Mutations in a minibinder against a DUF1801 domain-containing protein

Target, a DUF1801 domain-containing protein from Microbacteriaceae (possibly a single domain of it): MAKPVDVSGTLDELDHPLRADIDEVRALVMGINPDISEQWKWNAPTFSYGGDYLFTFHLRPTDYLHLVVHHPDAPSVASELLEGDYKDGRRMIFLRGHDDVQARRDELERVIRELVRRTRER

Starting binder: MTEEEKKRLELAEKMKMAAEFLSDDKAEKAYKKLIEEYKKGGISLKEALERLRKVSSEEDFEIFMDFAFLGLRR

Here is the predicted structure of the unmutated complex.
């Protein structure tokens, strides 16, 4: 049955093993720009800006974070975080544990800010 | 490889990822099997989609279609 989509409340129900790291990434992303929105879409937290998606969490893995970056300019952003050579332009970010989230925090922020900038300047 | 085979492999990759976003684990497993048949050229895209729709809820099928065929615009 459909329920009101409160992302935090839905994550509470899932009891994901990496909840603390998920929340840290969520807070980082939402702090970048007040017009970034978060919604429950595709059974996961999904982030958007200006009519473009930024990324969706892939929650199936329980021992690392996987972000599916489906912003149209993802292929043009240079970063070691952005993995894959998918022909449709999707890229992947993997964060492997709390220490990895901390170590790559600044680069993650830079990537998301760049995607936001590219949407805004279109 | 042929251009047709390239397109088939690329779409199959997107479909496999999209299947992991379903809420129903049994549907996910059935999707991956059918997507593999499509990848191998054993069934057409149309046949694959018709069969996928039958093995999941309508909600999961809509999530799958939306995610698998989400265009990246430039």
């Amino acid at each position: 049955m459909a329920k009101p989509v409160d992302v935090s409340g839905t994550l509470d129900e899932l009891d994901h093993p990496l909840r603390a790291d998920i929340d840290e990434v969520r807070a980082l992303v939402m702090g970048i720009n007040p017009d970034i929105s978060e919604q429950w879409k595709w059974n996961a937290p999904t982030f958007s800006y200006g009519g473009d998606y930024l990324f969706t969490f892939h929650l199936r893995p329980t021992d690392y974070l996987h972000l599916v970056v489906h912003h149209p300019d993802a292929p043009s952003v240079a970063s070691e975080l952005l993995e894959g050579d998918y022909k449709d332009g999707r890229r992947m970010i993997f964060l492997r544990g709390h220490d990895d989230v901390q170590a790559r925090r600044d680069e993650l922020e830079r990537v998301i800010r760049e995607l936001v900038r590219r949407t805004r300047e279109r | 490889m042929t251009e047709e085979e390239k397109k088939r492999l690329e779409l199959a990759e997107k479909m496999k990822m999209a299947a992991e976003f379903l809420s129903d684990d049994k549907a996910e497993k059935a999707y991956k099997k059918l997507i593999e048949e499509y990848k191998k050229g054993g069934i057409s895209l149309k046949e694959a989609l018709e069969r996928l729709r039958k093995v999941s809820s309508e909600e999961d099928f809509e999530i799958f279609m939306d995610f698998a065929f989400l265009g990246l615009r430039r």

All structures and effects described here were computed rather than measured.

Trial 1. I63P replaced an isoleucine in binder helix 4 that rested against target Trp42. According to the model, it likely had no effect on binding, and the starting design remained the parent. Proline formed a backbone hydrogen bond with Trp42, and binder Phe21 reached target Thr56. These gains may have been offset as binder Asp66 lost its hydrogen bond to Trp42 and binder Leu70 its packing there.

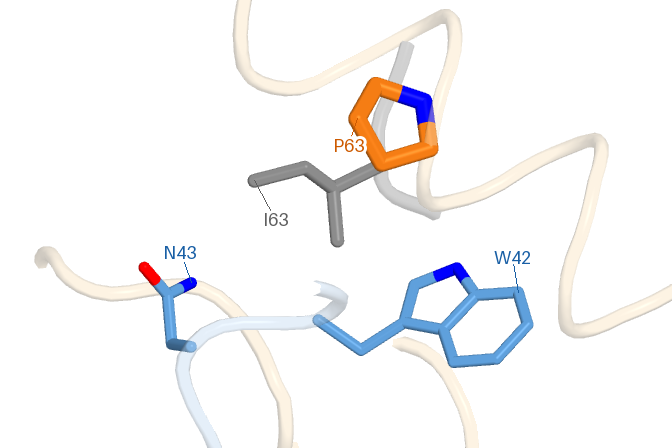
I63P beside target Trp42 and Asn43, with the old side chain in gray, the new one in orange and target residues in blue. The close-ups each come from a single predicted structure, whose polar contacts are dashed; a bond that most other predictions lack is treated as absent in the text.

Trial 2. E28R/R73H changed a helix 2 glutamate that formed a salt bridge with target Arg60 and a loop arginine that grazed target Pro72. The predicted interaction was reinforced, and this design became the parent. Arg28 lay against Arg60 despite their shared charge, His73 made no lasting contact, and binder Glu20 gained a salt bridge to Arg60. That bridge may have compensated for the lost one, but neither mutation could be credited separately.

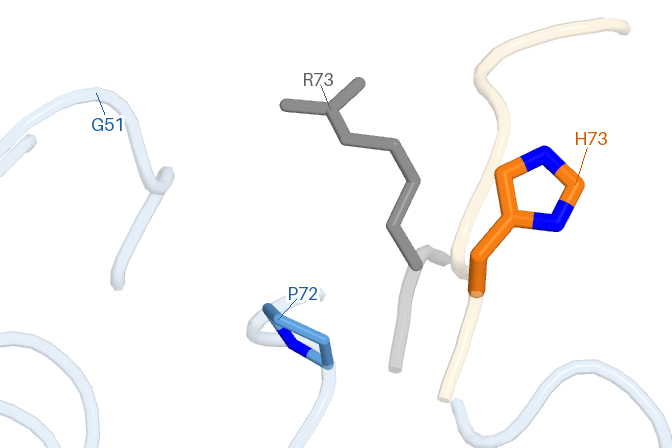
R73H with target Gly51 and Pro72.

Trial 3. I63V shortened the helix 4 isoleucine next to target Trp42. The binder was predicted to outperform the parent and took its place. Valine kept the Trp42 contact, and binder Phe21 gained one with target Thr56. Proline had also brought that gain, so valine's advantage may have been that it did so without disturbing the neighboring contacts with Trp42.

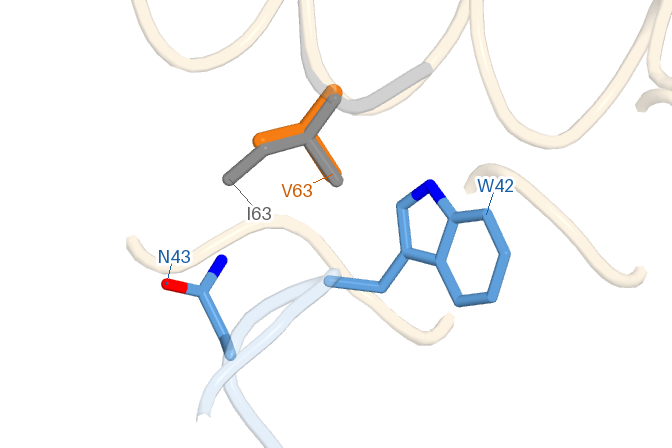
I63V beside target Trp42 and Asn43.

Trial 4. M17Y altered a helix 1 methionine that only brushed target His66, Val68 and Met92. Taken on its own, it appeared strongly to disfavor binding in the model and was dropped. Tyrosine found no stable partner. Binder Phe21 reached target Val68 but left Trp42 and Thr56, and binder Glu20 lost its hydrogen bond to target His58. The rigid ring was probably too bulky here and shifted the helix.

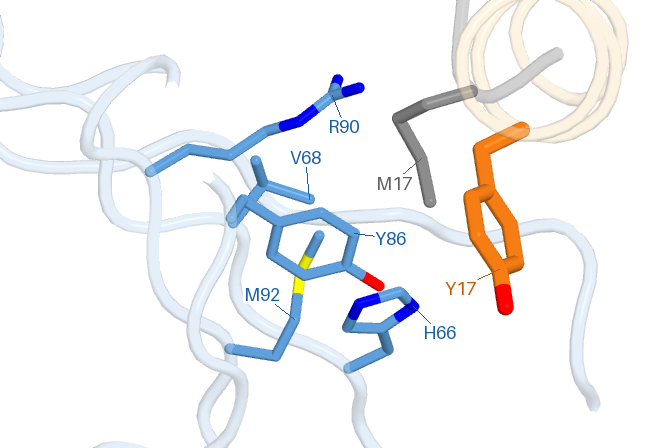
M17Y among target His66, Val68, Tyr86, Arg90 and Met92.

Trial 5. K14I replaced a helix 1 lysine lying against target Asp88. The model indicated that it likely enhanced binding, and the new parent carried it. Isoleucine kept that contact, while binder Met17 gained target Tyr86 and Arg90, and binder Phe21 gained Val68. A compact nonpolar side chain may have seated the helix better, outweighing losses that included the salt bridge from binder Glu10 to target Lys87.

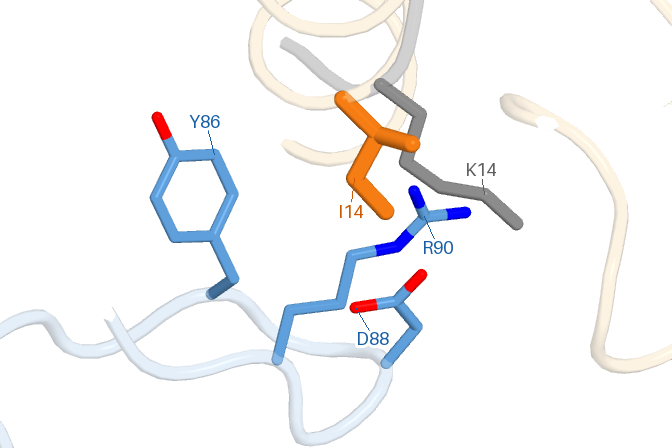
K14I with target Tyr86, Asp88 and Arg90.

Trial 6. M17L/G71Y changed the helix 1 methionine, by then touching target Tyr86, Arg90 and Met92, and a helix 4 glycine with no regular partner. Owing to the pair, the computed interaction was strengthened, and both were carried forward. Leu17 nestled against target Val68, Tyr86 and Met92. Tyr71 hydrogen-bonded to the backbone of target His70 and covered Pro72, Asp88 and Arg90, while binder Phe67 gained packing with His70 and Arg90. The added buried surface was a plausible cause, though the two contributions were not separated.

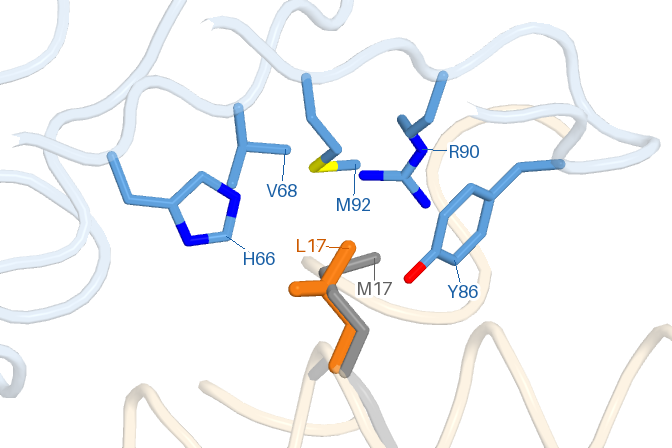
M17L among target His66, Val68, Tyr86, Arg90 and Met92.

Trial 7. R51K exchanged basic residues at a helix 3 position that did not engage the target. The binder was predicted to perform like the parent, which was retained. Lysine likewise stayed clear of the target, consistent with a conservative change outside the interface.

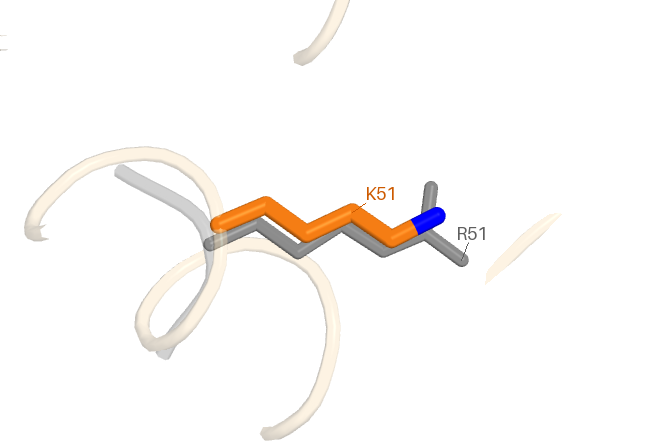
R51K, with no target residue close enough to be drawn.

Trial 8. E13K/D66Y replaced a helix 1 glutamate touching target Tyr86 and a helix 4 aspartate that formed a salt bridge with target Lys41 and both hydrogen-bonded to and leaned on Trp42. Together they appeared heavily to disfavor predicted binding and were discarded. The model could not place this binder reliably, so no new contacts could be read. Removal of the aspartate's polar bonds was one possible cause, and the charge reversal at position 13 another.

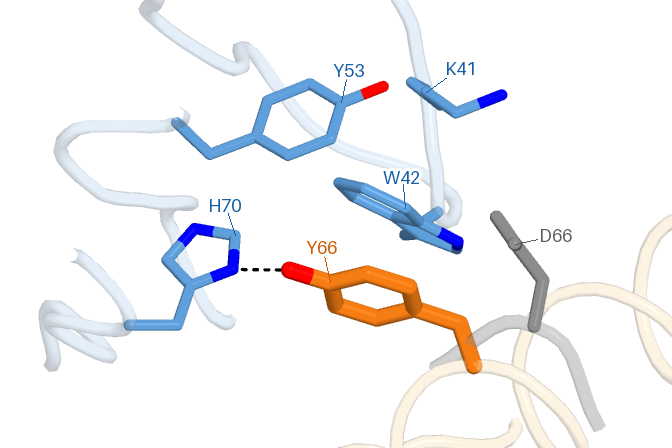
D66Y with target Lys41, Trp42, Tyr53 and His70.

Trial 9. I14D/F67M altered the helix 1 isoleucine beside target Asp88 and a helix 4 phenylalanine that contacted target Trp42, His70 and Arg90. From what the model showed, the pair likely diminished binding greatly, and the parent stood. Asp14 brought a negative charge up to Asp88. Met67 retained Trp42, His70 and the backbone hydrogen bond to Arg90, but no longer packed against that arginine. Repulsion, loss of the aromatic ring or both could have been responsible.

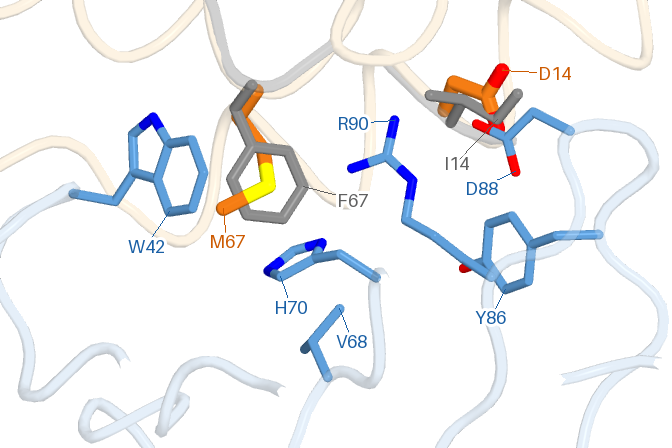
I14D/F67M with target Trp42, Val68, His70, Tyr86, Asp88 and Arg90.

Trial 10. H73N changed a binder loop residue that had no persistent contact with the target. The predicted strength of the interaction was undisturbed, and His73 stayed. Asparagine also found no partner. Contacts shifted elsewhere with no evident net effect: binder Glu10 regained its salt bridge to target Lys87, for example, while binder Leu17 left Tyr86.

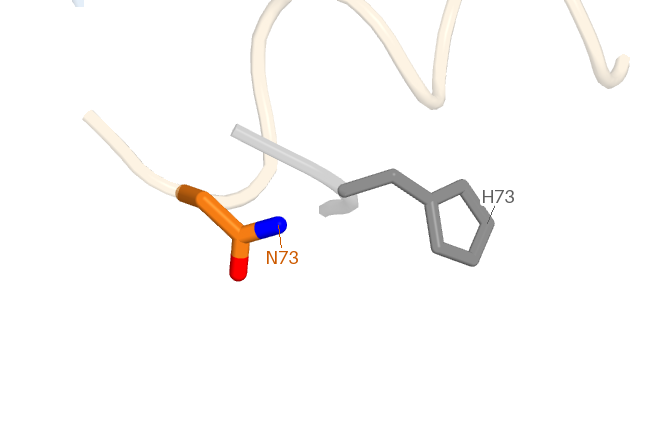
H73N, with the old binder laid onto the new pose and no target residue near enough to be drawn.

Trial 11. D66M replaced the helix 4 aspartate bonded to target Lys41 and Trp42. The binder was predicted to fall far short of the parent and was set aside. Methionine still touched Trp42 but made neither the salt bridge nor the hydrogen bond. Binder Leu22 also lost its backbone bond to target Arg60, and binder Phe67 left His70. Nonpolar contact apparently could not replace the carboxylate, which fitted the result with tyrosine in trial 8.

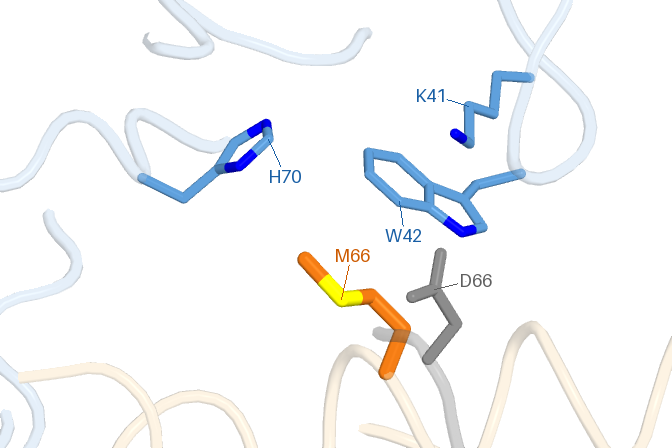
D66M with target Lys41, Trp42 and His70.

Trial 12. L34I/L45F altered leucines in binder helices 2 and 3, neither of which engaged the target. As a pair they appeared binding-neutral in the model and were not kept. Both new side chains stayed out of the interface, and the contacts traded elsewhere, much as in trial 10, seemed to balance.

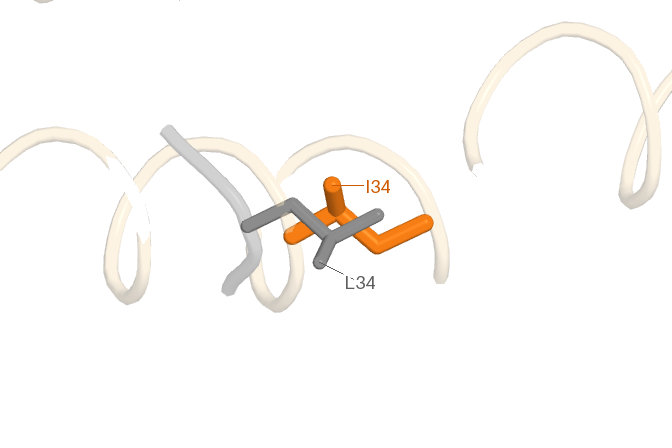
L34I, with no target residue within drawing range.

Trial 13. K16L/E36A removed charges from helix 1 and helix 2 at positions without a regular target partner. By the model's account, this likely had no effect on binding, and the parent was unchanged. Neither replacement picked up a contact, suggesting that these charges played little part in recognition.

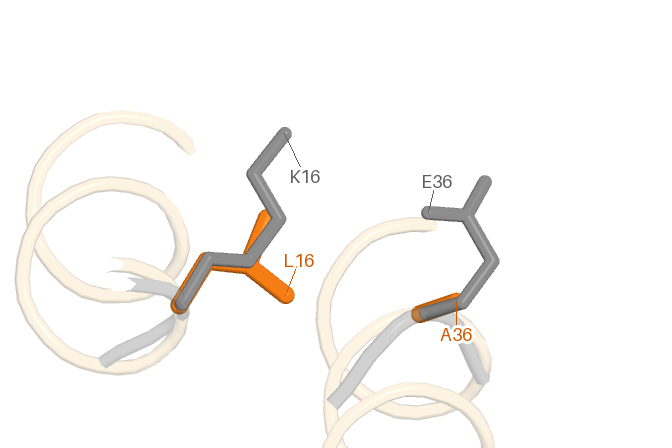
K16L/E36A, with no target residue close enough to be shown.

Trial 14. F21A/Y71T removed two aromatic rings. Phe21, in helix 1, had touched target Trp42, Thr56, His58 and Val68 and made a backbone hydrogen bond to Asn43; Tyr71, in helix 4, had engaged target His70, Pro72, Asp88 and Arg90. With these mutations the predicted interaction was severely undermined, and neither was retained. Ala21 kept only Trp42, Thr71 lost its hold on the target, and binder Ile14 and Leu17 shed contacts. New bonds from binder Glu3 and Glu10 to target Lys87 apparently could not repay so much lost packing.

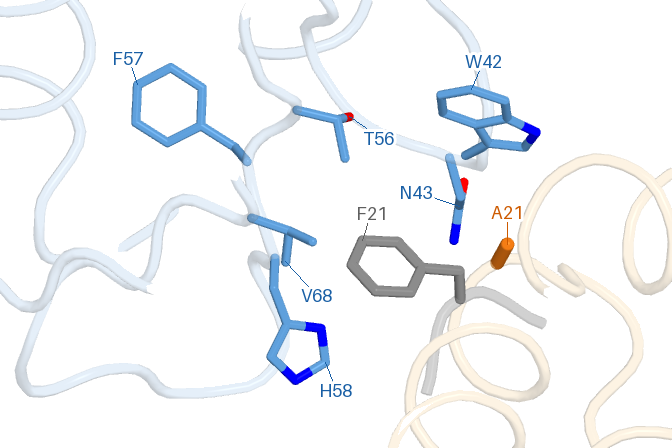
F21A with target Trp42, Asn43, Thr56, Phe57, His58 and Val68.

Trial 15. F67Y added a hydroxyl to the helix 4 ring that lay against target Trp42, His70 and Arg90. In the prediction, the binder underperformed the parent by a wide margin, so phenylalanine stayed. Tyrosine kept Trp42 and His70 and even hydrogen-bonded to the histidine, but lost both its packing and its backbone bond with Arg90. Accommodating the hydroxyl probably displaced the residue. Methionine in trial 9 had also given up the Arg90 packing.

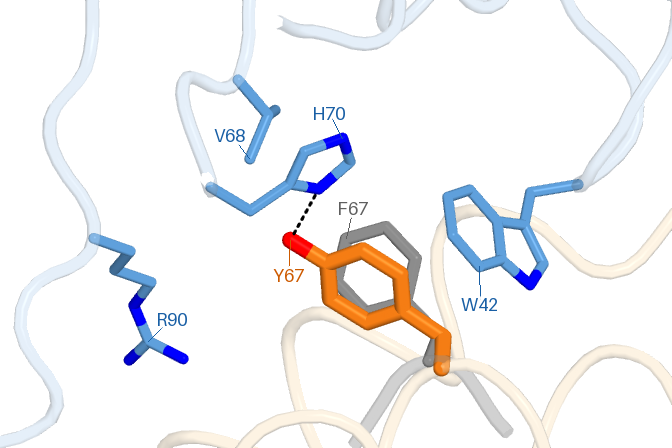
F67Y among target Trp42, Val68, His70 and Arg90.

Trial 16. S23L/R74V changed two binder loop residues, a serine that skimmed target Asn43 and the terminal arginine, which formed a salt bridge with target Asp52. Taken together, they appeared to disfavor binding in the model and were rejected. Leu23 settled against Asn43, but Val74 made no stable contact, and binder Phe21 left target Thr56. The lost salt bridge was a plausible cause, although it was not tested alone.

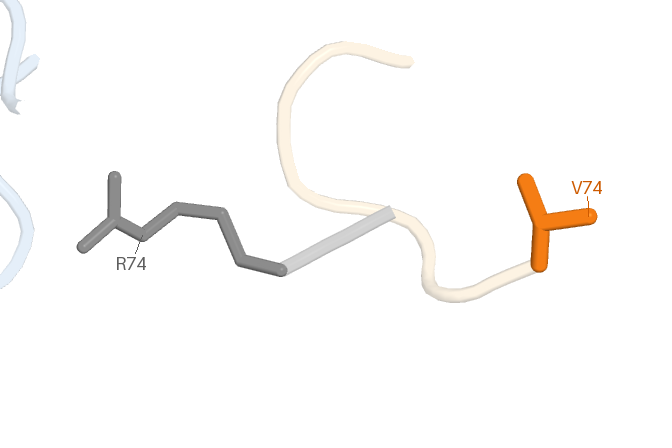
R74V, with the old binder laid onto the new pose and no target residue near enough to be shown.

Trial 17. E10Q/F21M altered two helix 1 residues, a glutamate resting on target Lys87 and the phenylalanine spanning target Trp42, Thr56, His58 and Val68. The model suggested that they likely diminished binding sharply, and the parent was kept. Gln10 only grazed Lys87 and Asp88. Met21 held Trp42, His58 and the Asn43 backbone bond but missed Thr56 and Val68, while binder Glu20 and Leu22 lost their backbone bonds to target Arg60. A flexible chain probably filled the site less well than the ring, though E10Q may have contributed.

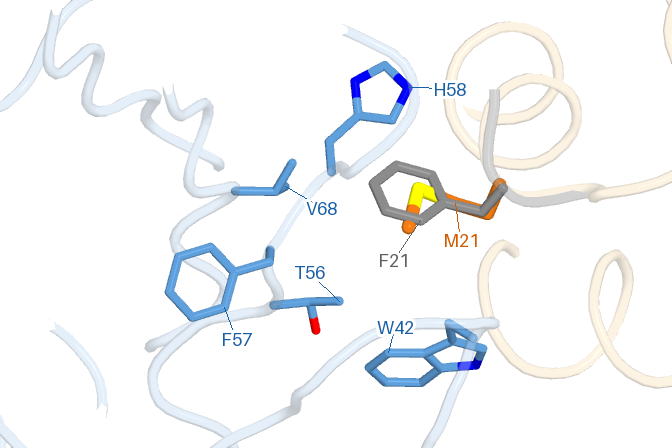
F21M with target Trp42, Thr56, Phe57, His58 and Val68.

Trial 18. D25E/F67Y lengthened a helix 2 aspartate paired with target Arg60 and again changed the phenylalanine beside target Trp42, His70 and Arg90. Due to these mutations, the computed interaction was greatly weakened, and both were dropped. Glu25 failed to keep the salt bridge, and binder Leu22 lost its backbone bond to Arg60. Tyr67 again hydrogen-bonded to His70 and abandoned Arg90. Because F67Y alone had caused a large predicted loss, the cost of D25E remained uncertain.

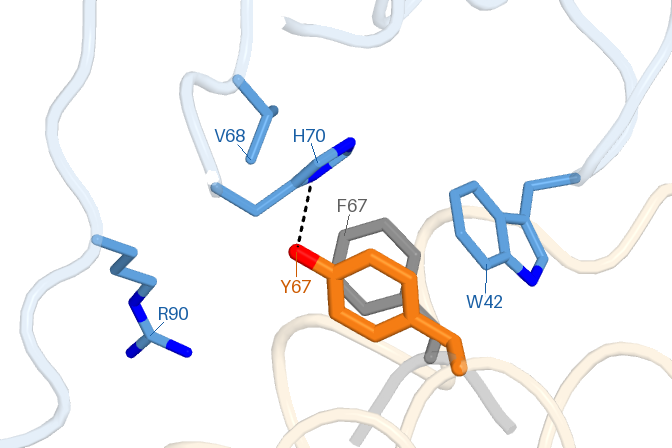
F67Y with target Trp42, Val68, His70 and Arg90.

Trial 19. F21L/R28T replaced the helix 1 phenylalanine in the site formed by target Trp42, Thr56, His58 and Val68, along with the helix 2 arginine adjoining target Arg60. The binder was predicted to rank far below the parent and was not adopted. Thr28 removed the close pairing of positive charges and hydrogen-bonded to Arg60, but Leu21 fell short of Thr56 and Val68, as alanine and methionine had. This recurring gap pointed to the missing ring, although position 21 was never mutated alone.

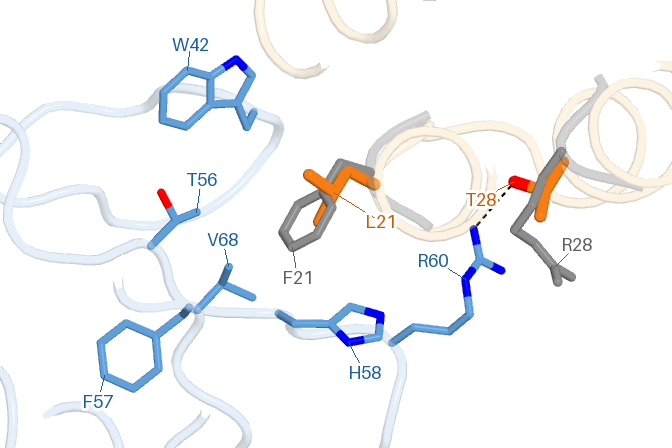
F21L/R28T with target Trp42, Thr56, Phe57, His58, Arg60 and Val68.

The best design was that of trial 6, which carried K14I/M17L/E28R/I63V/G71Y/R73H. It had a confidently modelled interface and was predicted to bind far better than the starting design.

Its sequence: MTEEEKKRLELAEIMKLAAEFLSDDKARKAYKKLIEEYKKGGISLKEALERLRKVSSEEDFEVFMDFAFLYLHR

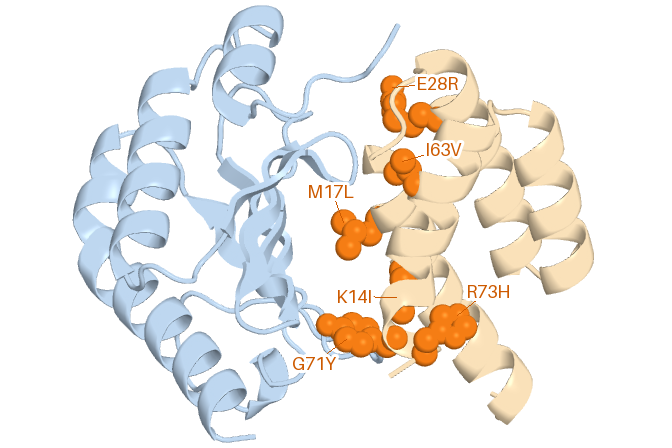
The whole final complex, with the target in pale blue, the binder in pale orange and side chains that differ from the start as orange spheres.

The predictions favored a binder whose helices 1 and 4 gathered around target Trp42 and the neighboring strands. In helix 1, they favored phenylalanine at 21, reaching across to target Thr56, His58 and Val68, with leucine at 17 toward Tyr86 and Met92 and isoleucine at 14 beside Asp88. In helix 4, they favored valine at 63 against Trp42, aspartate at 66 for Lys41 and Trp42, and phenylalanine at 67 between Trp42 and Arg90. Binder Leu70, never varied, added packing, and tyrosine at 71 extended the surface to target Pro72. Binder Glu20 and Asp25 paired with target Arg60, and binder Arg74 with target Asp52. The support for positions 17, 21, 71 and 74 came partly or wholly from paired mutations.

The predictions argued most directly against tyrosine at 17 or 67 and against replacing the carboxylate at 66 with a nonpolar chain. With less certainty, they also argued against smaller or nonaromatic residues at 21, an acid at 14 and loss of the positive charge at 74. The mutations tried at 16, 34, 36, 45 and 51, and H73N, all outside the interface, left predicted binding about the same.